# Substitutions in a nanobody designed against UPF0102 protein DCQ32_11180

The starting design is a 115-residue nanobody (VHH) modelled against a helical face and adjoining strand of UPF0102 protein DCQ32_11180, from Cyanobacteriota.

Target: MAGLTGAAGEAWVAQYLEAQGWHILARRWRTREAEVDLIAQQNQILIFVEVKTRRAGNWDAGGRSSVSLRKQHQIALGAAQFLAQHPTYIHHNCRFDVAIVAAQGSTFRLTEYLANAFDSGWG

Starting design: QVQLVESGGALVQPGGSLRLSCAASGFIDLIFLMRWYRQAPGKEREWVAGMVTYASSASYEDSVKGRFTISRDDARNTVYLQMNSLKPEDTAVYYCNVEGIGRYWGQGTQVTVSS

Co-folded model of the target and the binder:
């Protein structure tokens, strides 16, 4: 029985983003109503990243990269609450991303990185 | 489809005041950020002011701070920009932006500050 840890996957994605030049502003940012896995900033862009960790070899779930509308609303609420507490970022362009990683022994592999993952699902 | 429509742009003299309005054509659920941008001829669009819907926090670009005030009327689904002590440098097309899960822009309204 293989267990997957969301915290380890999130930490791996945070390092990936740092290598791409992003500054991590928060990890596992929580309020009473919402949770955001990673918040990062580069230039005038602020990203709110949902990290999904998969078991290796789960081919049937390969089409399950989407985030439910309920989860999208929760993440957007978290973004609003973050901005309310950090108004210096209010002029940044907000972006909602999804990172999908697969566990590979003691490390992770990035399966997909979906920038602007929520825009097509609005409405 | 929801559209944003700005209004209130006009020709005014330096030192004058103007209030811009931004109204949505329909219901927008889960709006968390409302902003005003402006674009002068030959320049990039720049952020002017913004506010978060879940808090009474507003933020302003340095050159307009103290002169411009962003506000909203939830009952009318309308965002305002009160502009006081207008300067020729404020001449631009002003755009309303609303952000939630989707991002919406208006078509713009022209503000011209000239004697």
């Amino acid at each position: 029985m293989a267990g997957l840890t969301g915290a380890a996957g999130e930490a791996w994605v945070a390092q990936y983003l740092e290598a791409q030049g992003w500054h991590i502003l928060a990890r596992r940012w929580r309020t009473r109503e919402a949770e955001v896995d990673l918040i990062a900033q580069q230039n005038q862009i602020l990203i709110f990243v949902e990290v999904k960790t998969r078991r290796a070899g789960n081919w049937d779930a390969g089409g399950r990269s989407s985030v439910s509308l309920r989860k999208q609303h929760q993440i957007a609420l978290g973004a609003a609450q973050f901005l309310a507490q950090h108004p210096t970022y209010i002029h940044h362009n907000c972006r909602f991303d999804v990172a999908i990683v697969a566990a590979q022994g003691s490390t992770f592999r990035l399966t997909e990185y979906l920038a602007n993952a929520f825009d097509s699902g609005w409405g | 489809q929801v559209q944003l429509v700005e209004s209130g742009g006009a020709l005014v003299q330096p030192g004058g005041s103007l209030r811009l309005s931004c109204a949505a054509s329909g219901f927008i659920d889960l709006i968390f950020l409302m902003r005003w941008y402006r674009q002068a001829p030959g320049k990039e669009r720049e952020w002017v002011a913004g506010m978060v819907t879940y808090a009474s926090s507003a933020s302003y670009e340095d050159s307009v701070k103290g002169r411009f005030t962003i506000s909203r009327d939830d009952a009318r689904n309308t965002v305002y920009l009160q502009m006081n002590s207008l300067k020729p440098e404020d001449t631009a097309v002003y755009y309303c932006n609303v952000e939630g899960i989707g991002r919406y822009w208006g078509q713009g309204t022209q503000v011209t500050v000239s004697s």

Numbering is sequential along each chain. Binder L30, F32, V52 and Y54 cover the largely nonpolar face from target H73 to A84, while binder L33, W47 and S59 surround target I90. Binder I101 rests by target Q72 and F118, and binder R35, E99 and R103 hydrogen-bond to the target backbone. All structures and outcomes here are computed, not measured. Each trial is compared with the reference, the best design so far.

## Trial 1

Y104→D is predicted to be severely damaging, and the variant cannot be reliably placed on the target. Y104, in CDR3, has no persistent target contact, so the contacts do not explain this result.

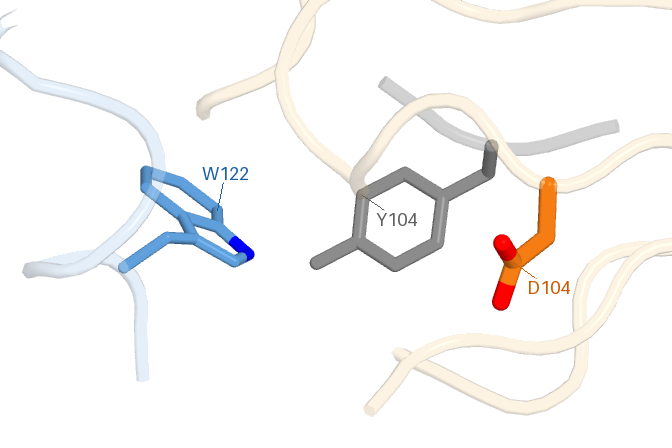
Y104→D overlaid on the reference pose with target W122, showing the old side chain in gray, the new in orange and the target in blue. Here and below, any dashes link polar atoms that lie close in one sampled model; a bond that most other predictions lack is treated as absent in the text.

## Trial 2

S57→G + E99→D + I101→R leaves predicted affinity about unchanged. In CDR2, G57 gives up only marginal contacts. In CDR3, the shorter D99 loses the hydrogen bond to target C94, and R101 merely grazes target Q72, F118 and D119. The original contacts therefore seem dispensable in this combination. The reference stays.

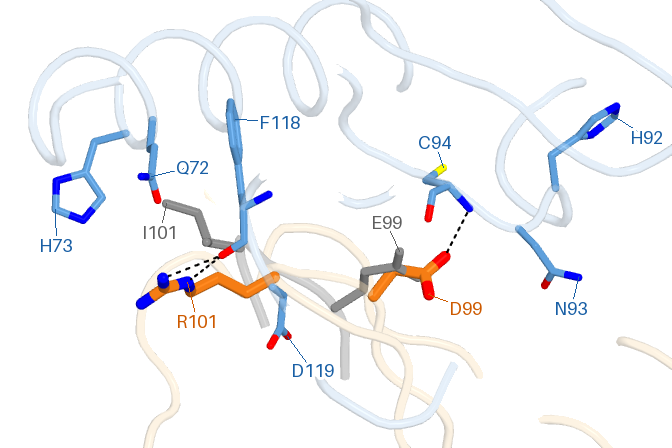
E99→D + I101→R with target Q72, C94, F118 and D119.

## Trial 3

R35→Y greatly underperforms in silico. R35, in CDR1, hydrogen-bonds to the backbone of target I90 and H92, whereas the variant has no dependable pose. Tyrosine probably cannot match the reach and multiple donors that suit arginine to backbone carbonyls.

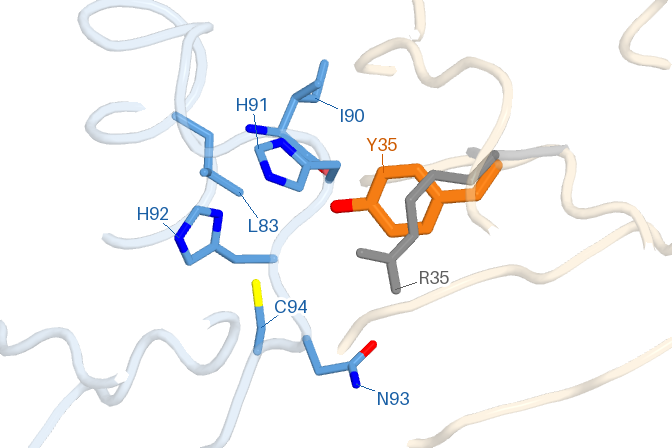
R35→Y overlaid on the reference pose with target I90, H91 and H92.

## Trial 4

With F32→E + L33→F + Y54→N, predicted affinity is far lower, and no credible complex emerges. In the reference, F32 lies against target A80, L83 and F96, binder L33 against target I90, and binder Y54 against target L77 and A80. Burying glutamate in this nonpolar patch is a plausible cost, though any of the substitutions could contribute.

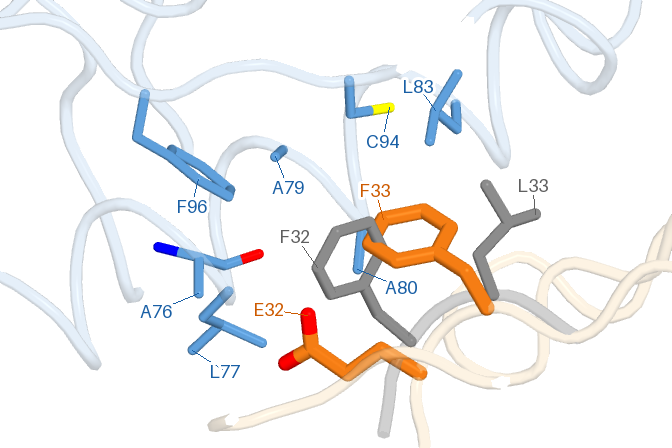
F32→E + L33→F overlaid on the reference pose with target A80, L83 and F96.

## Trial 5

L30→K + F32→Y + V52→L is predicted to be very harmful, leaving the binder's placement uncertain. L30 originally touches target H73 and A76, and binder V52 meets target L83, A84 and I90. A charge at 30, a hydroxyl at 32 or extra bulk at 52 may each disturb this mostly hydrophobic fit.

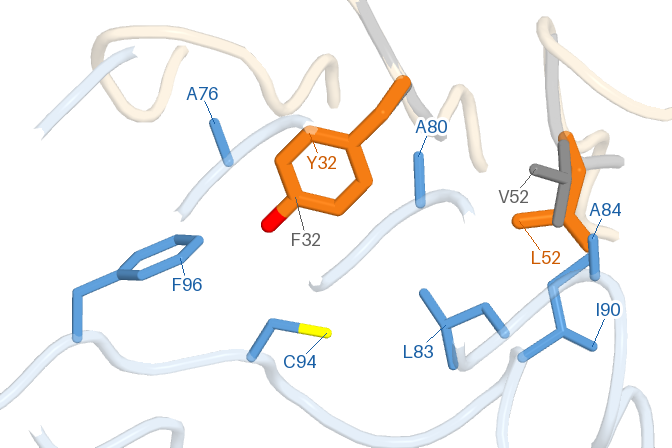
F32→Y + V52→L with target A80, L83, I90 and F96.

## Trial 6

L33→F + I101→D underperforms badly in silico and yields no trustworthy pose. Phenylalanine may crowd target I90, while aspartate poorly replaces an isoleucine resting on target Q72, H73, F118 and W122. This trial cannot separate the effects.

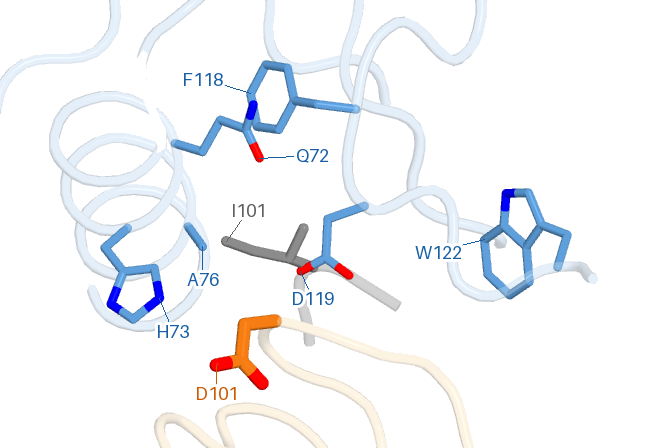
I101→D with target Q72, H73, F118 and W122.

## Trial 7

Predicted affinity is much lower for D29→N + R35→Y, and the binding mode is unresolved. D29, in CDR1, has no stable target contact. R35→Y alone has a similar effect, so losing arginine's backbone hydrogen bonds is probably explanation enough.

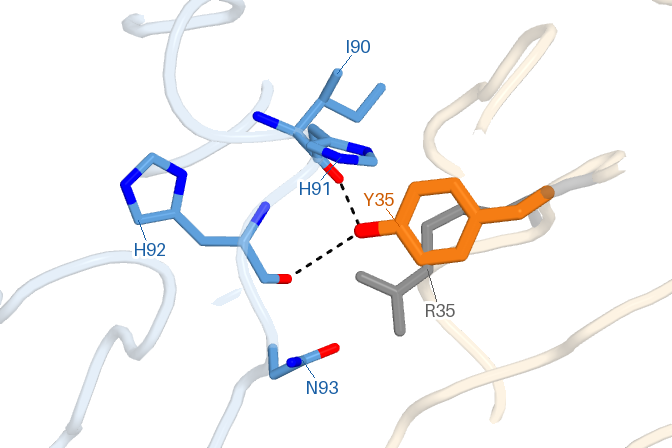
R35→Y with target I90, H91, H92 and N93.

## Trial 8

L30→F + A55→G + I101→D is predicted to be tolerated, with no clear gain, so the reference stays. F30 keeps leucine's contacts with target H73 and A76. Binder G55 loses a glancing contact with target A84, while its neighbor Y54 reaches target Q81. Binder D101 only brushes target F118. This tolerance casts suspicion on L33→F in trial 6, although the accompanying substitutions here may compensate for aspartate.

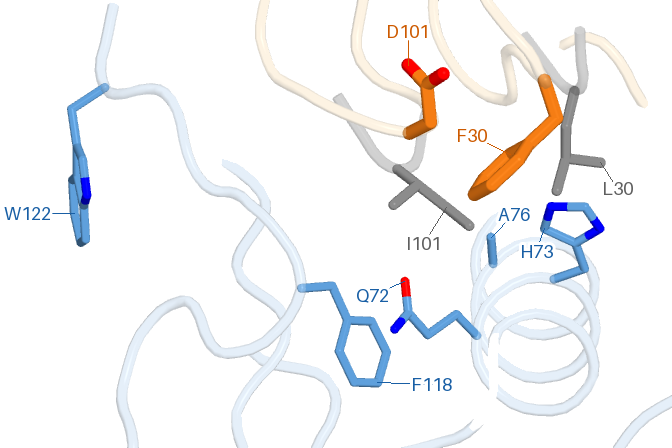
L30→F + I101→D with target H73, A76 and F118.

## Trial 9

A55→Y + I101→F outperforms the reference in silico, and both substitutions are carried forward. Where alanine scarcely reaches target A84, Y55 in CDR2 lies along target A80, Q81 and A84 and hydrogen-bonds to Q81. Binder F101 keeps target Q72, H73 and F118 and exchanges W122 for A76 and F96.

Elsewhere, binder V52 loses target A84, but binder S57 now touches that residue and bonds to its backbone. Binder E99 also meets target N93. Both rings plausibly cover surface that the smaller residues leave open, though neither can be credited alone.

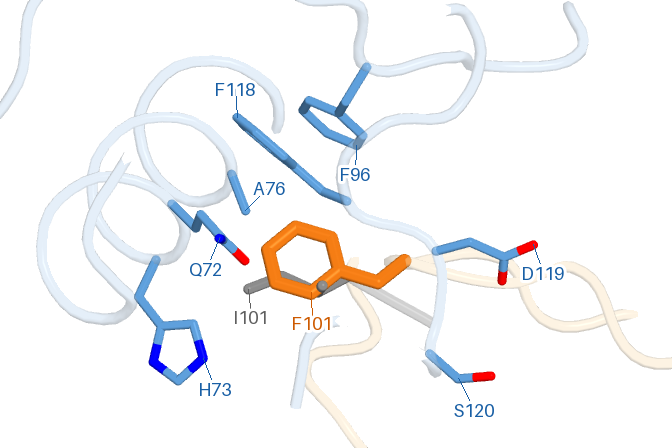
I101→F with target Q72, A76, F96 and F118.

## Trial 10

S57→W + F101→L is predicted to be harmful. W57 reaches target P87 and I90 but forfeits serine's bond to the A84 backbone. Binder L101 retains only target Q72 and F118. Gains elsewhere, including a hydrogen bond from binder Y37 to the target H91 backbone, apparently fail to offset the losses.

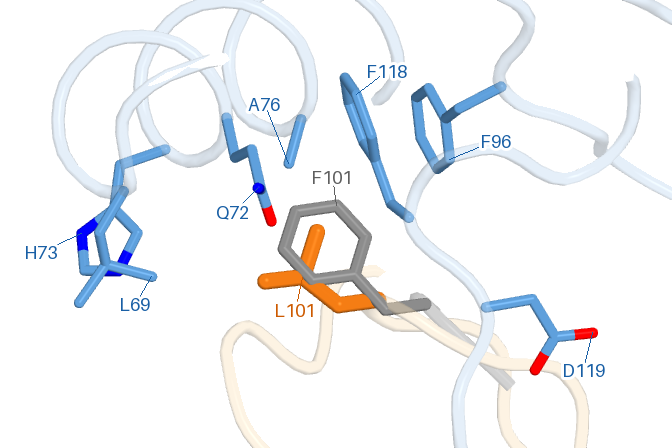
F101→L with target Q72, A76, F96 and F118.

## Trial 11

F32→I gives higher predicted affinity and joins the reference. Isoleucine keeps target A80 and F96, gains A76 and releases L83 and C94. Binder R103 loses its bond to the target C94 backbone, so the contacts alone do not explain the improvement. A compact, branched side chain may fit better against the alanine-rich helix.

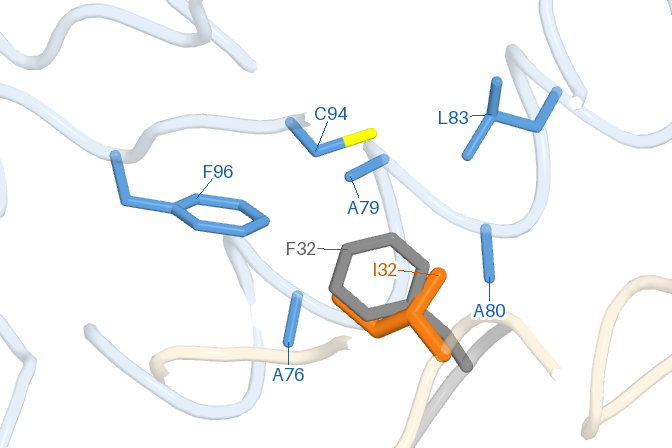
F32→I with target A76, A80, L83 and F96.

## Trial 12

R35→D + S57→T + F101→E is predicted to be highly damaging, with no convincing arrangement of the complex. Aspartate cannot donate arginine's hydrogen bonds to target I90 and H92, and glutamate likely suits target F96 and F118 poorly. Whether threonine could keep serine's bond to target A84 is unknown.

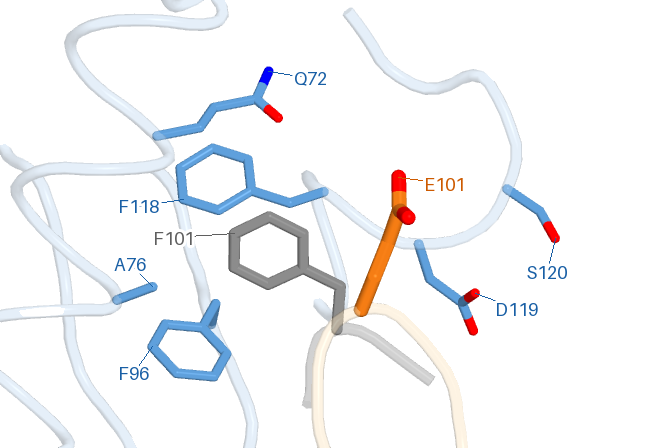
F101→E overlaid on the reference pose with target F96, F118 and D119.

## Trial 13

R35→K + G100→N + F101→W underperforms in silico. K35 keeps the backbone bond to target H92 but not I90, suggesting that lysine only partly replaces arginine. Binder N100 makes no lasting contact where glycine skims target F96. Binder W101 holds target F96 and F118 but loses Q72 and A76, perhaps because it is too bulky to sit as phenylalanine does.

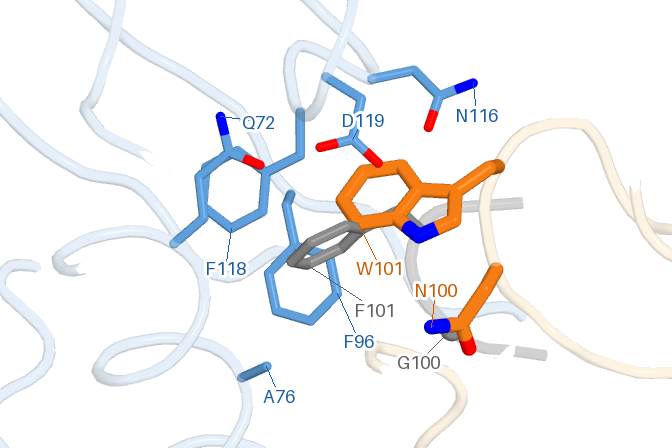
G100→N + F101→W with target Q72, A76, F96 and F118.

## Trial 14

Predicted affinity is lower with F101→K. Lysine keeps target F118 and gains S120, but leaves Q72, A76 and F96. This single substitution suggests that a flat, nonpolar ring fills the site better than a flexible, charged chain.

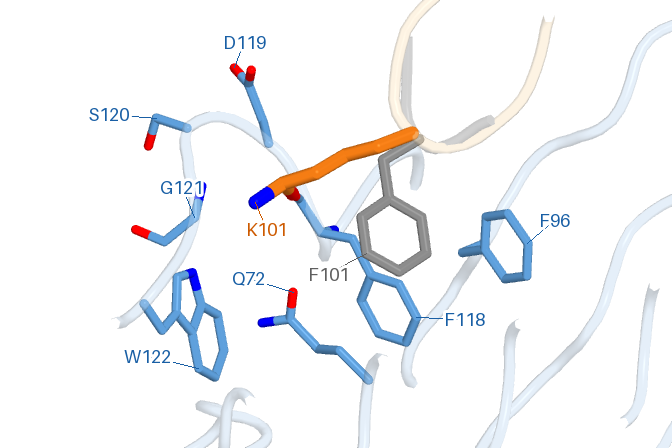
F101→K with target Q72, F96, F118 and S120.

## Trial 15

I28→T + Y54→L + G102→R is predicted to be advantageous, and the variant becomes the reference. Position 28 has no sustained target contact before or after, and L54, like tyrosine, only skims the helix. R102 in CDR3 settles against target D119, which glycine hardly reaches. Binder L30 also gains contact with target A76, and binder R103 hydrogen-bonds to target N93. Charge attraction between R102 and D119 is a plausible contributor, but no variant isolates it.

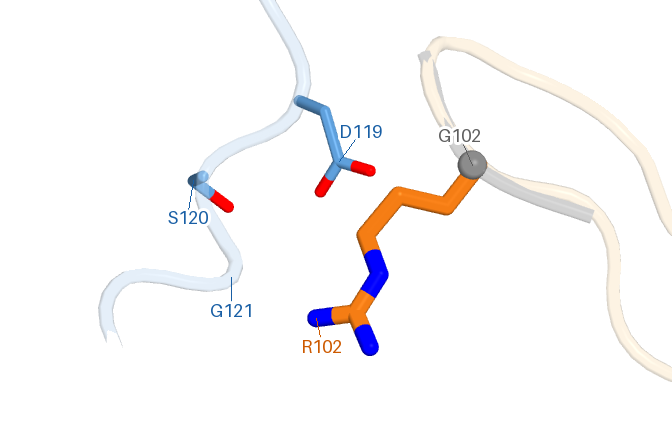
G102→R with target D119, S120 and G121.

## Trial 16

For L30→M + R35→F + S59→G, predicted affinity is far lower, and no reliable pose is found. The substitutions alter the side chain facing target A76, remove the donors bonding to the target I90 and H92 backbone, and strip away a serine resting on I90. Given trial 3, losing R35 is the likeliest cause.

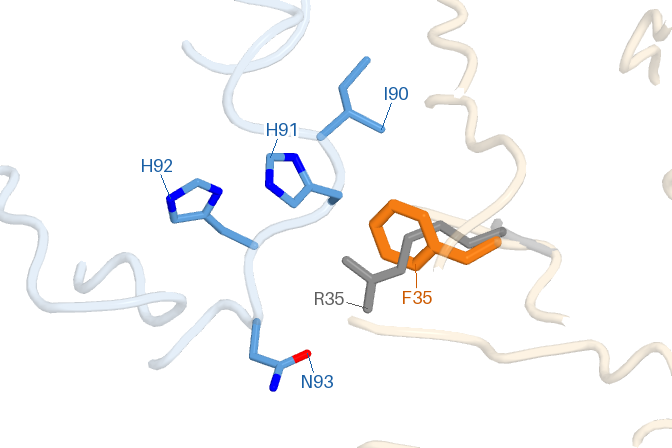
R35→F overlaid on the reference pose with target I90, H91 and H92.

## The final design

The best design comes from trial 15 and carries I28→T + F32→I + Y54→L + A55→Y + I101→F + G102→R. Its predicted affinity is far higher than that of the starting design, and its interface is modelled with confidence.

Final design: QVQLVESGGALVQPGGSLRLSCAASGFTDLIILMRWYRQAPGKEREWVAGMVTLYSSASYEDSVKGRFTISRDDARNTVYLQMNSLKPEDTAVYYCNVEGFRRYWGQGTQVTVSS

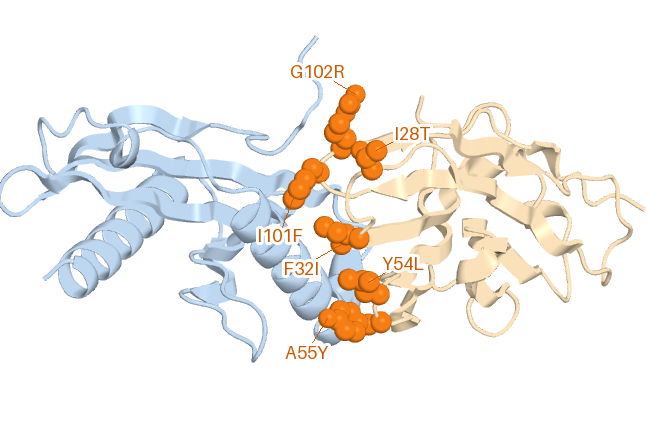
The final complex, with the target in pale blue, the binder in pale orange and side chains that differ from the start as orange spheres.

## What this target wants from a binder

The predictions favor close hydrophobic packing bordered by hydrogen bonds to the target backbone. Single substitutions support arginine at binder position 35 for the backbone of target I90 and H92, isoleucine at 32 against target A76, A80 and F96, and phenylalanine at 101 against target Q72, A76, F96 and F118.

Combined substitutions suggest tyrosine at 55 along the helix at target Q81, and arginine at 102 beside target D119. Binder L33 and V52 provide aliphatic cover for target L83 and I90, while the polar binder residues S57, E99 and R103 bond to the target backbone at A84 or C94.

The predictions disfavor replacing binder R35, especially with an aromatic or acidic residue, and exchanging F101 for a charged one. More tentatively, they argue against polar groups at 32 and added bulk at 33.